# A minibinder at the strand edge of a Uma2 family endonuclease

The starting design was an 88-residue minibinder that lay against a Uma2 family endonuclease from Gloeobacterales, pairing its first strand with an exposed strand of the target. All structures and binding outcomes here were computed, not measured.

Target sequence: MIAERQSPLSAIEYLEWEKCQQVRHEYISGEIFAMTGGSKAHSAIAVNLTAEVRTHLRSGPCQVFNADTKVQISADGPFFYPDLSVTCDERDNQPGYTAQYPCLIVEVLSPSTEAFDRGEKFRHYRRLASLQEYVLVDSHQPGVECYRRSSENNQLWVLQTYDNQSIVRLDSVDLDMPIAALYEKVQFGS

Starting binder sequence: MDILISNEDGKAVSVEIEVTENPELAEDIIKELEELGADVDEDEEYATARFPLPEEFEDLDPEEKEEKIDELMEKLIRIILRTSRRHQ

This is the structural model for those sequences.
């Protein structure tokens, strides 16, 4: 059963509507966007990413979520499903389906979403006062782009890029991670 | 007001500034960057100051090129921070 939408949904209507759907949908300003399945490379990178970050944060207060947890930008949305989100804020310790105070968001890029992830989606994520780093991981070759919020000016974001021989630095979670760890056992080409 | 500094694949360093929320600060930053030689492009929502890197940078060792790009980015960061503090 596929629901077709001809008019905008409010954020409340979206949340109720999504409960009944077979696939997850992102929400922006009354419009909904179905999540599509990723390639095996996308999936493997996301698993490697989650393993590295979750293992590193094992002992601390931070929660690490995969693409099954919704990130809420504001009361009226948008609502997104990033490939990884980390929140170290106790306000996110309540049971439920959304995270509101992530310090780190990671998206594994696919050809169909790359422009949106770099542009409009990032603009919305920057509205999260808690967010310190936004990371884009290439799924076709080893490559990481990290936008890091300046500790001296919360309006300033600085891009750091990493190639296949780099150690990725994630200041928000105090992690140094060889880029090779993200691409371990990854088969490119799909 | 968002301010983004990025490296365009080793070809340029760009500063993108959302101008609608604090146009006075945005104008001051853009003026400083333009005085340093940036190519400025503005519309109603954003201003971009772009510093094209010299073609001879493509002949540098990757490590030397990265170092020079980092020096430029650090200089731009310092200008942005200094200018922002004057508006506080």
């Amino acid at each position: 059963m596929i629901a077709e939408r001809q008019s905008p949904l409010s954020a409340i209507e979206y949340l109720e509507w999504e409960k009944c759907q077979q696939v997850r949908h992102e929400y922006i300003s009354g419009e909904i966007f179905a999540m599509t399945g990723g390639s095996k490379a996308h999936s493997a990178i996301a698993v490697n990413l989650t393993a590295e970050v979750r293992t590193h944060l094992r002992s601390g207060p931070c929660q690490v979520f995969n693409a099954d947890t919704k990130v809420q930008i504001s009361a009226d949305g948008p609502f997104f499903y990033p490939d990884l989100s980390v929140t170290c804020d106790e306000r996110d310790n309540q049971p439920g389906y959304t995270a509101q105070y992530p310090c780190l968001i990671v998206e594994v890029l696919s050809p169909s979403t790359e422009a949106f992830d770099r542009g409009e989606k990032f603009r919305h994520y920057r509205r999260l006062a808690s967010l310190q780093e936004y990371v884009l991981v290439d799924s076709h070759q080893p490559g990481v782009e990290c936008y890091r919020r300046s500790s001296e000016n919360n309006q300033l974001w600085v891009l750091q890029t990493y190639d296949n021989q780099s150690i990725v630095r994630l200041d928000s979670v105090d992690l140094d991670m060889p880029i090779a760890a993200l691409y371990e056992k990854v088969q490119f080409g799909s | 007001m968002d301010i983004l500094i990025s490296n365009e694949d080793g070809k340029a360093v760009s500063v993108e500034i959302e101008v609608t929320e604090n146009p006075e600060l945005a104008e001051d930053i853009i003026k400083e960057l333009e005085e340093l030689g940036a190519d400025v492009d503005e519309d109603e929502e954003y201003a971009t100051a772009r510093f094209p890197l010299p073609e001879e940078f493509e002949d540098l060792d990757p490590e030397e090129k990265e170092e020079k790009i980092d020096e430029l980015m650090e200089k731009l960061i310092r200008i942005i921070l200094r200018t922002s503090r004057r508006h506080q």

The binder's I3 and I5 made backbone hydrogen bonds along the target's Q155, W157 and L159. On one side of this pairing, the binder reached a target helix: D2 formed a salt bridge with R126, L4 leaned on the same arginine, and Y46 hydrogen-bonded to R123. On the other side, the binder's third helix set I77 against the target's L156 and V158, while L81 and S84 met the loop carrying E152 and N153.

Each mutant was built on the best design so far, called the incumbent, and compared with it. Mutations always refer to the binder.

## M73K/L81F

The mutant M73K/L81F was predicted to weaken binding greatly, and it was dropped. Both positions lay in the third helix, where M73 had grazed the target's V158 and L159 and L81 had rested on E152 and N153. The mutant could not be placed reliably on the target. A charge beside hydrophobic residues or a bulky ring against the loop could each have been responsible.

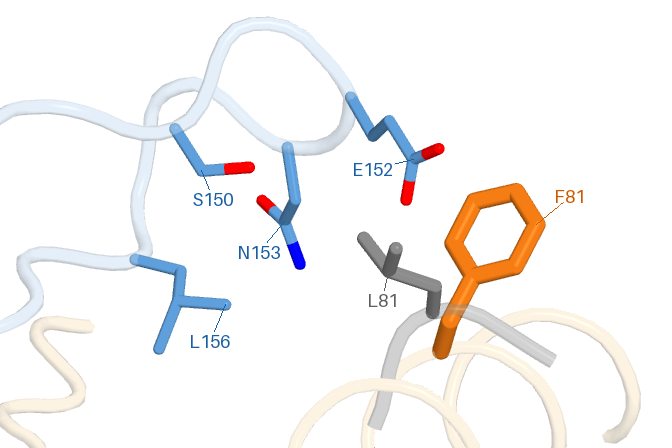
L81F beside the target's S150, E152, N153 and L156, with the old side chain gray, the new one orange and target residues blue. Only one of the repeated predictions is pictured each time, with dashes for its possible hydrogen bonds; only those that persist from model to model count as bonds in the text.

## I3L/I5Y

With I3L/I5Y, predicted affinity fell steeply. The two isoleucines had supplied the backbone pairing and both touched the target's L156; without them, no dependable binding arrangement emerged. Isoleucine branches at its β-carbon, which favors an extended strand. Both replacements lacked that branch, and tyrosine also demanded more room, although the two changes could not be judged separately.

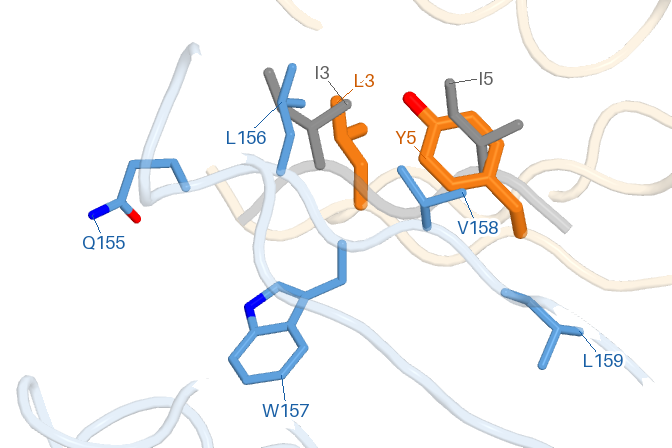
I3L and I5Y along the target segment from Q155 to L159.

## I3V/L4V/E66D

Predicted affinity was essentially unchanged by I3V/L4V/E66D, so the incumbent stayed. V3, still β-branched, preserved the backbone bonds and the contact with the target's L156. V4 nestled among the target's F122, R126, Y147 and W157, while D66 gave up a faint contact with Q160.

Elsewhere, the binder's E16 gained salt bridges to R123 and R126 and Y46 settled against R123, but S84 lost its hydrogen bond to N153. The contacts had shifted without a net benefit.

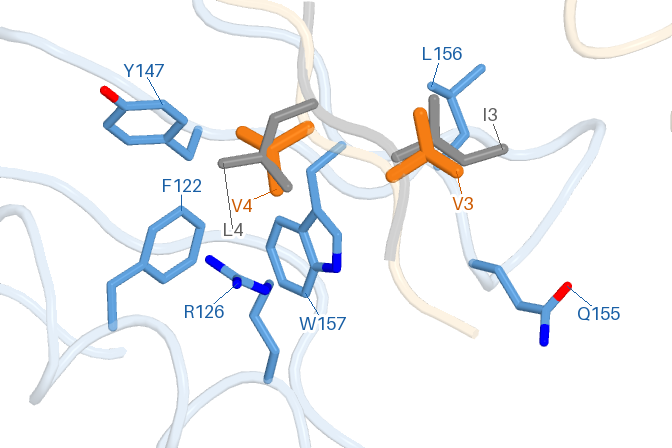
I3V and L4V with the target's F122, R126, Y147, Q155, L156 and W157.

## D2Y/L4H/I80V

A large predicted loss of affinity followed D2Y/L4H/I80V, which was discarded. The target's R126 had held D2 in a salt bridge and supported L4, whereas I80, in the third helix, had only brushed L156. The mutant's position on the target was uncertain. Putting a polar histidine near the target's aromatic residues was one plausible cost, alongside the lost charge pair and the added bulk of tyrosine.

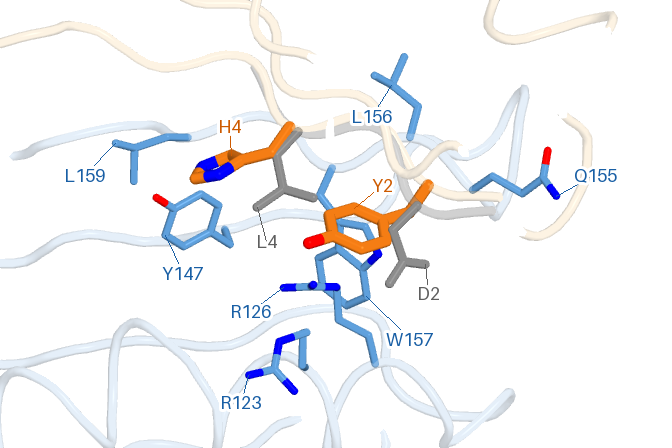
D2Y and L4H, overlaid on the incumbent's pose, near target residues including R123, R126, Y147 and W157.

## I5F/S6T/I77T

The combination I5F/S6T/I77T also lowered predicted affinity sharply and was set aside. I5 and I77 had both leaned on the target's L156, and S6 had lain against L159. No convincing complex remained. An aromatic ring at position 5 may again have crowded the strand pairing, though threonine at 77 also brought a hydroxyl to a hydrophobic surface.

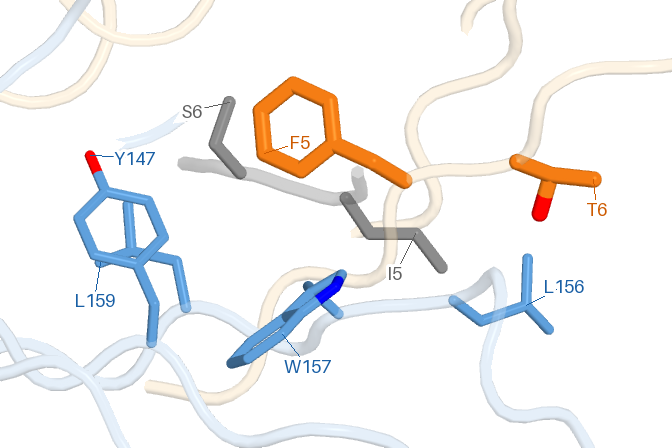
I5F and S6T near the target's Y147, L156, W157 and L159.

## I77A

I77A on its own was predicted to strengthen binding, and this mutant became the incumbent. Isoleucine had pressed on the target's L156 and V158 from the third helix; alanine only skimmed L156. Meanwhile the binder's I5 gained contact with V158. The smaller residue may have let the strand settle more comfortably, and alanine also suits a helix better than isoleucine does.

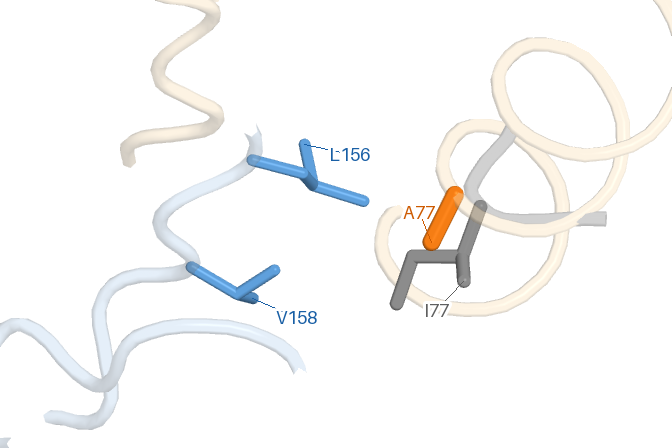
I77A opposite the target's L156 and V158.

## L4D

The single mutation L4D caused a severe drop in predicted affinity and was rejected. In the incumbent, L4 lay against the target's F122 and R126, but the aspartate mutant found no well-defined placement. Although an acid might seem a natural partner for arginine, this site was also lined with aromatic rings. Stripping water from a carboxylate there probably cost more than a charge pair could repay.

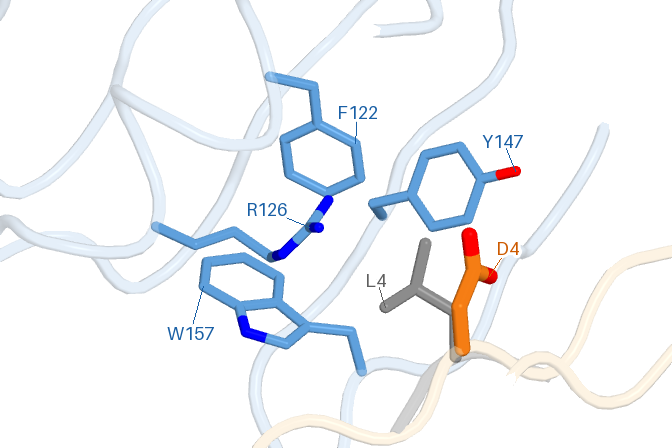
L4D, superimposed on the incumbent's pose, among the target's F122, R126, Y147 and W157.

## D70E

D70E left predicted affinity about level and was not retained. From the third helix, aspartate had scarcely reached the target's Q160, and the longer glutamate formed a hydrogen bond with it. Such a bond may add little when both partners could bond with water instead.

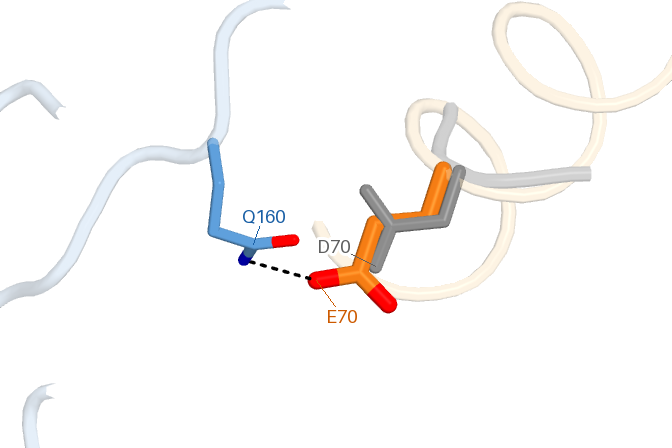
D70E next to the target's Q160.

## I5V

Predicted affinity rose with I5V, which joined I77A in the incumbent. Valine kept the backbone bonds to the target's W157 and L159 and the contact with V158, while giving up contact with L156. It retained the β-branch with one carbon fewer. Together with the tyrosine and phenylalanine mutants, this suggested a tight space best filled by a compact side chain.

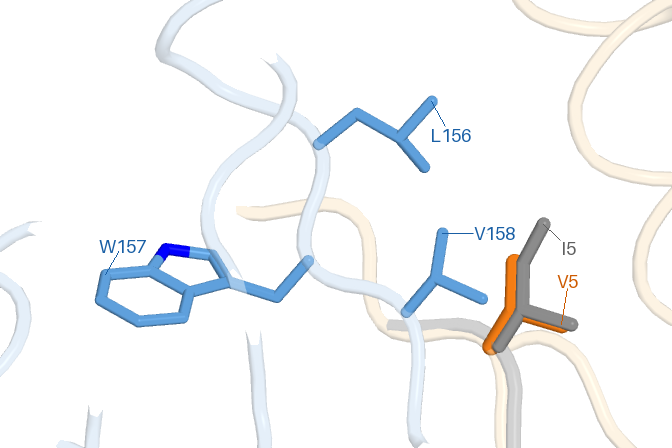
I5V beside the target's L156, W157 and V158.

## S6Q/G10F/I69F

The mutant S6Q/G10F/I69F was predicted to weaken binding and went no further. S6 had touched the target's Y147 and L159; glutamine hydrogen-bonded to Y147 and stayed against it, but lost L159. F10, in a loop, made only glancing contact with T161, and position 69 in the third helix stayed clear of the target. These modest changes did not clearly explain the decline.

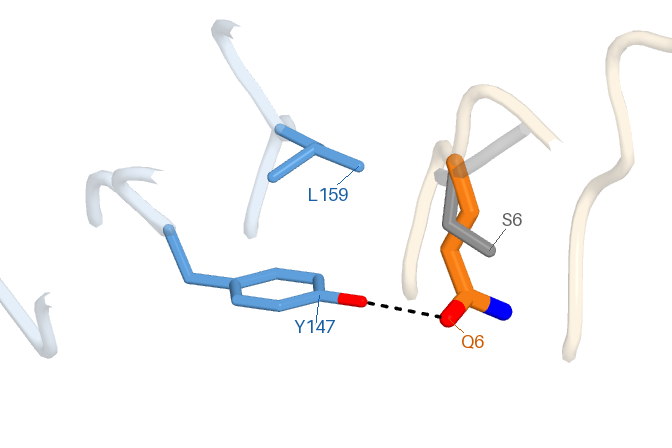
S6Q with the target's Y147 and L159.

## D2T/L4R

With D2T/L4R, predicted affinity plunged, and the incumbent stood. D2 had paired with the target's R126, and L4 had sat among F122, Y147 and W157. The mutant had no trustworthy docked structure. It had removed an acid and introduced a positive charge near the target's arginines. Like histidine and aspartate, arginine was probably too polar for the site around position 4.

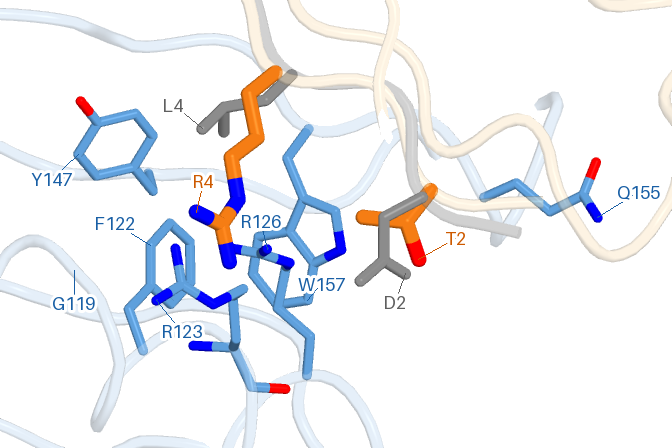
D2T and L4R, laid over the incumbent's pose, near target residues including F122, R123, R126, Y147 and W157.

## G10K/E66K

The paired mutations G10K/E66K raised predicted affinity and were carried forward. E66, in the third helix, had been close to the like-charged D163 of the target. Lysine removed that pairing, lay along T161 and hydrogen-bonded to its backbone. Position 10 made no lasting contact before or after.

The binder's E16 also gained salt bridges with R123 and R126, while S6 slipped away from Y147. Relief of repulsion at position 66 was a reasonable explanation, consistent with the earlier neutral mutant that kept an acid there, but E66K was never tested alone.

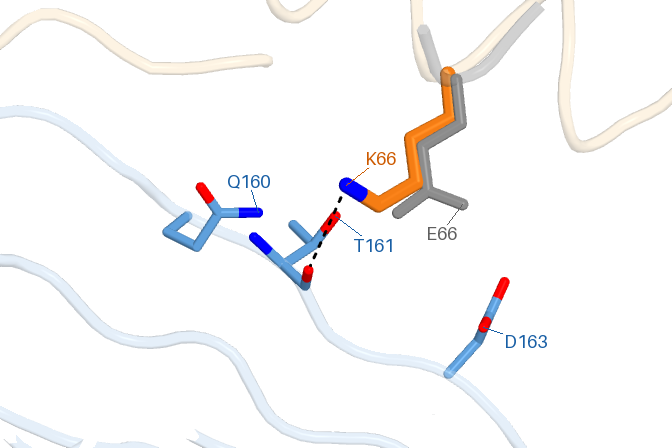
E66K near the target's Q160, T161 and D163.

## E24P

E24P made no appreciable difference to predicted affinity and was left behind. The position lay in the binder's first helix, and neither glutamate nor proline engaged the target. The interface appeared indifferent to this remote change.

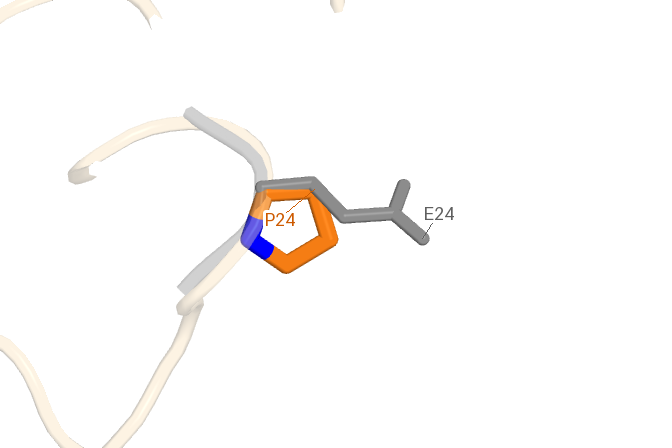
E24P, with no target residue close enough to be drawn.

## E16T/Y46T/A77M

Predicted affinity fell heavily for E16T/Y46T/A77M, and the mutant was abandoned. On the binder's second and fourth strands, the threonines lost E16's salt bridges to the target's R123 and R126 and Y46's contact with R123. Methionine restored bulk at position 77, pressing on L156.

The binder's E8 and E18 found salt bridges with R118 and R126, respectively, but L4 parted from Y147 and K66 no longer lay along T161. The new charge pairs evidently did not compensate, although the loss could not be assigned to one mutation.

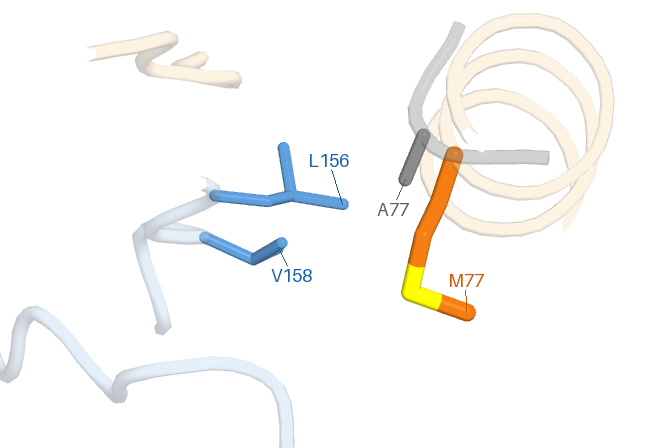
A77M facing the target's L156 and V158.

## D2S/N7Q/D70E

The combination D2S/N7Q/D70E was predicted to strengthen binding and became the incumbent. Serine exchanged the salt bridge to the target's R126 for a hydrogen bond, while the binder's E16 still paired with that arginine. At the end of the first strand, Q7 made fuller contact with L159 than asparagine had. E70 again bonded to Q160, and the binder's M1 came to rest on Q155.

Because D70E had been neutral in an earlier background, the strand mutations were likelier contributors, though neither was isolated.

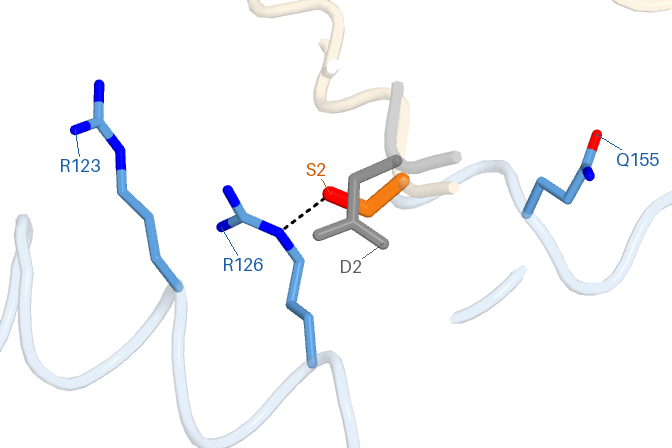
D2S near the target's R123, R126 and Q155.

## I3L/E16Y/L81P

I3L/E16Y/L81P brought a large fall in predicted affinity and was not adopted. I3 had paired with the target's Q155 and W157, E16 had bridged R123 and R126, and L81 had covered E152, N153 and L156. The modelled complex became unreliable. The mutant had lost a β-branch and an acid and placed proline in a helix, any of which could have been costly.

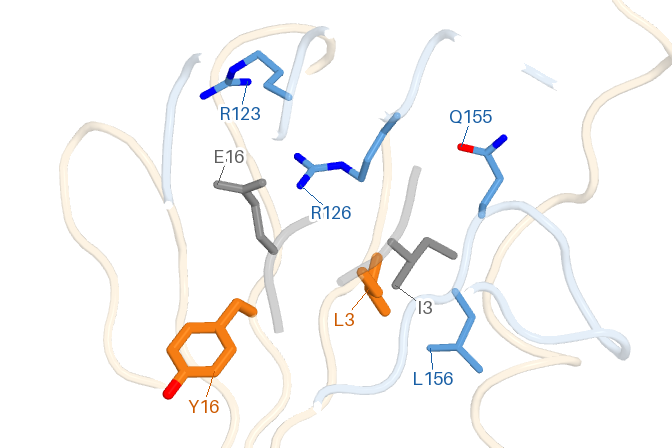
I3L and E16Y with the target's R123, R126, Q155 and L156.

## The final design

The best design carried D2S/I5V/N7Q/G10K/E66K/D70E/I77A. Its predicted affinity was far above that of the starting design, and its interface was modelled with confidence.

Final binder sequence: MSILVSQEDKKAVSVEIEVTENPELAEDIIKELEELGADVDEDEEYATARFPLPEEFEDLDPEEKKEKIEELMEKLARIILRTSRRHQ

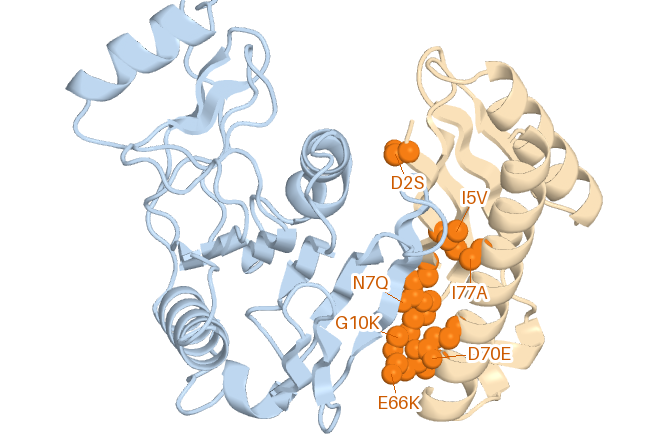
The whole final complex, with the target pale blue, the binder pale orange and side chains that differ from the start shown as orange spheres.

## What this target wants from a binder

The predictions favored a binder strand paired with the target from Q155 to L159, using β-branched residues: isoleucine or valine at position 3 and preferably valine at 5. Position 4 suited leucine or valine against the target's F122, Y147 and W157. Alanine was favored over isoleucine at 77, opposite L156 and V158, while the binder's M73, I80 and L81 supplied the surrounding hydrophobic contact.

Around this core, the favored design met the target's R123 and R126 with an acid at 16, tyrosine at 46 and serine at 2. It placed glutamine at 7 against L159, and lysine rather than an acid at 66 near D163. Its S84 and R85 bonded to the target's N153 and E152. These peripheral preferences were less certain, resting on combined mutations or modelled contacts alone.

The clearest thing to avoid was charge or polarity at position 4. Aromatic residues at 5, leucine at 3 and replacement of E16 or L81 also accompanied large predicted losses, though always with other mutations. Overall, the predictions rewarded a compact fit along the paired strands more consistently than larger side chains or extra hydrogen bonds.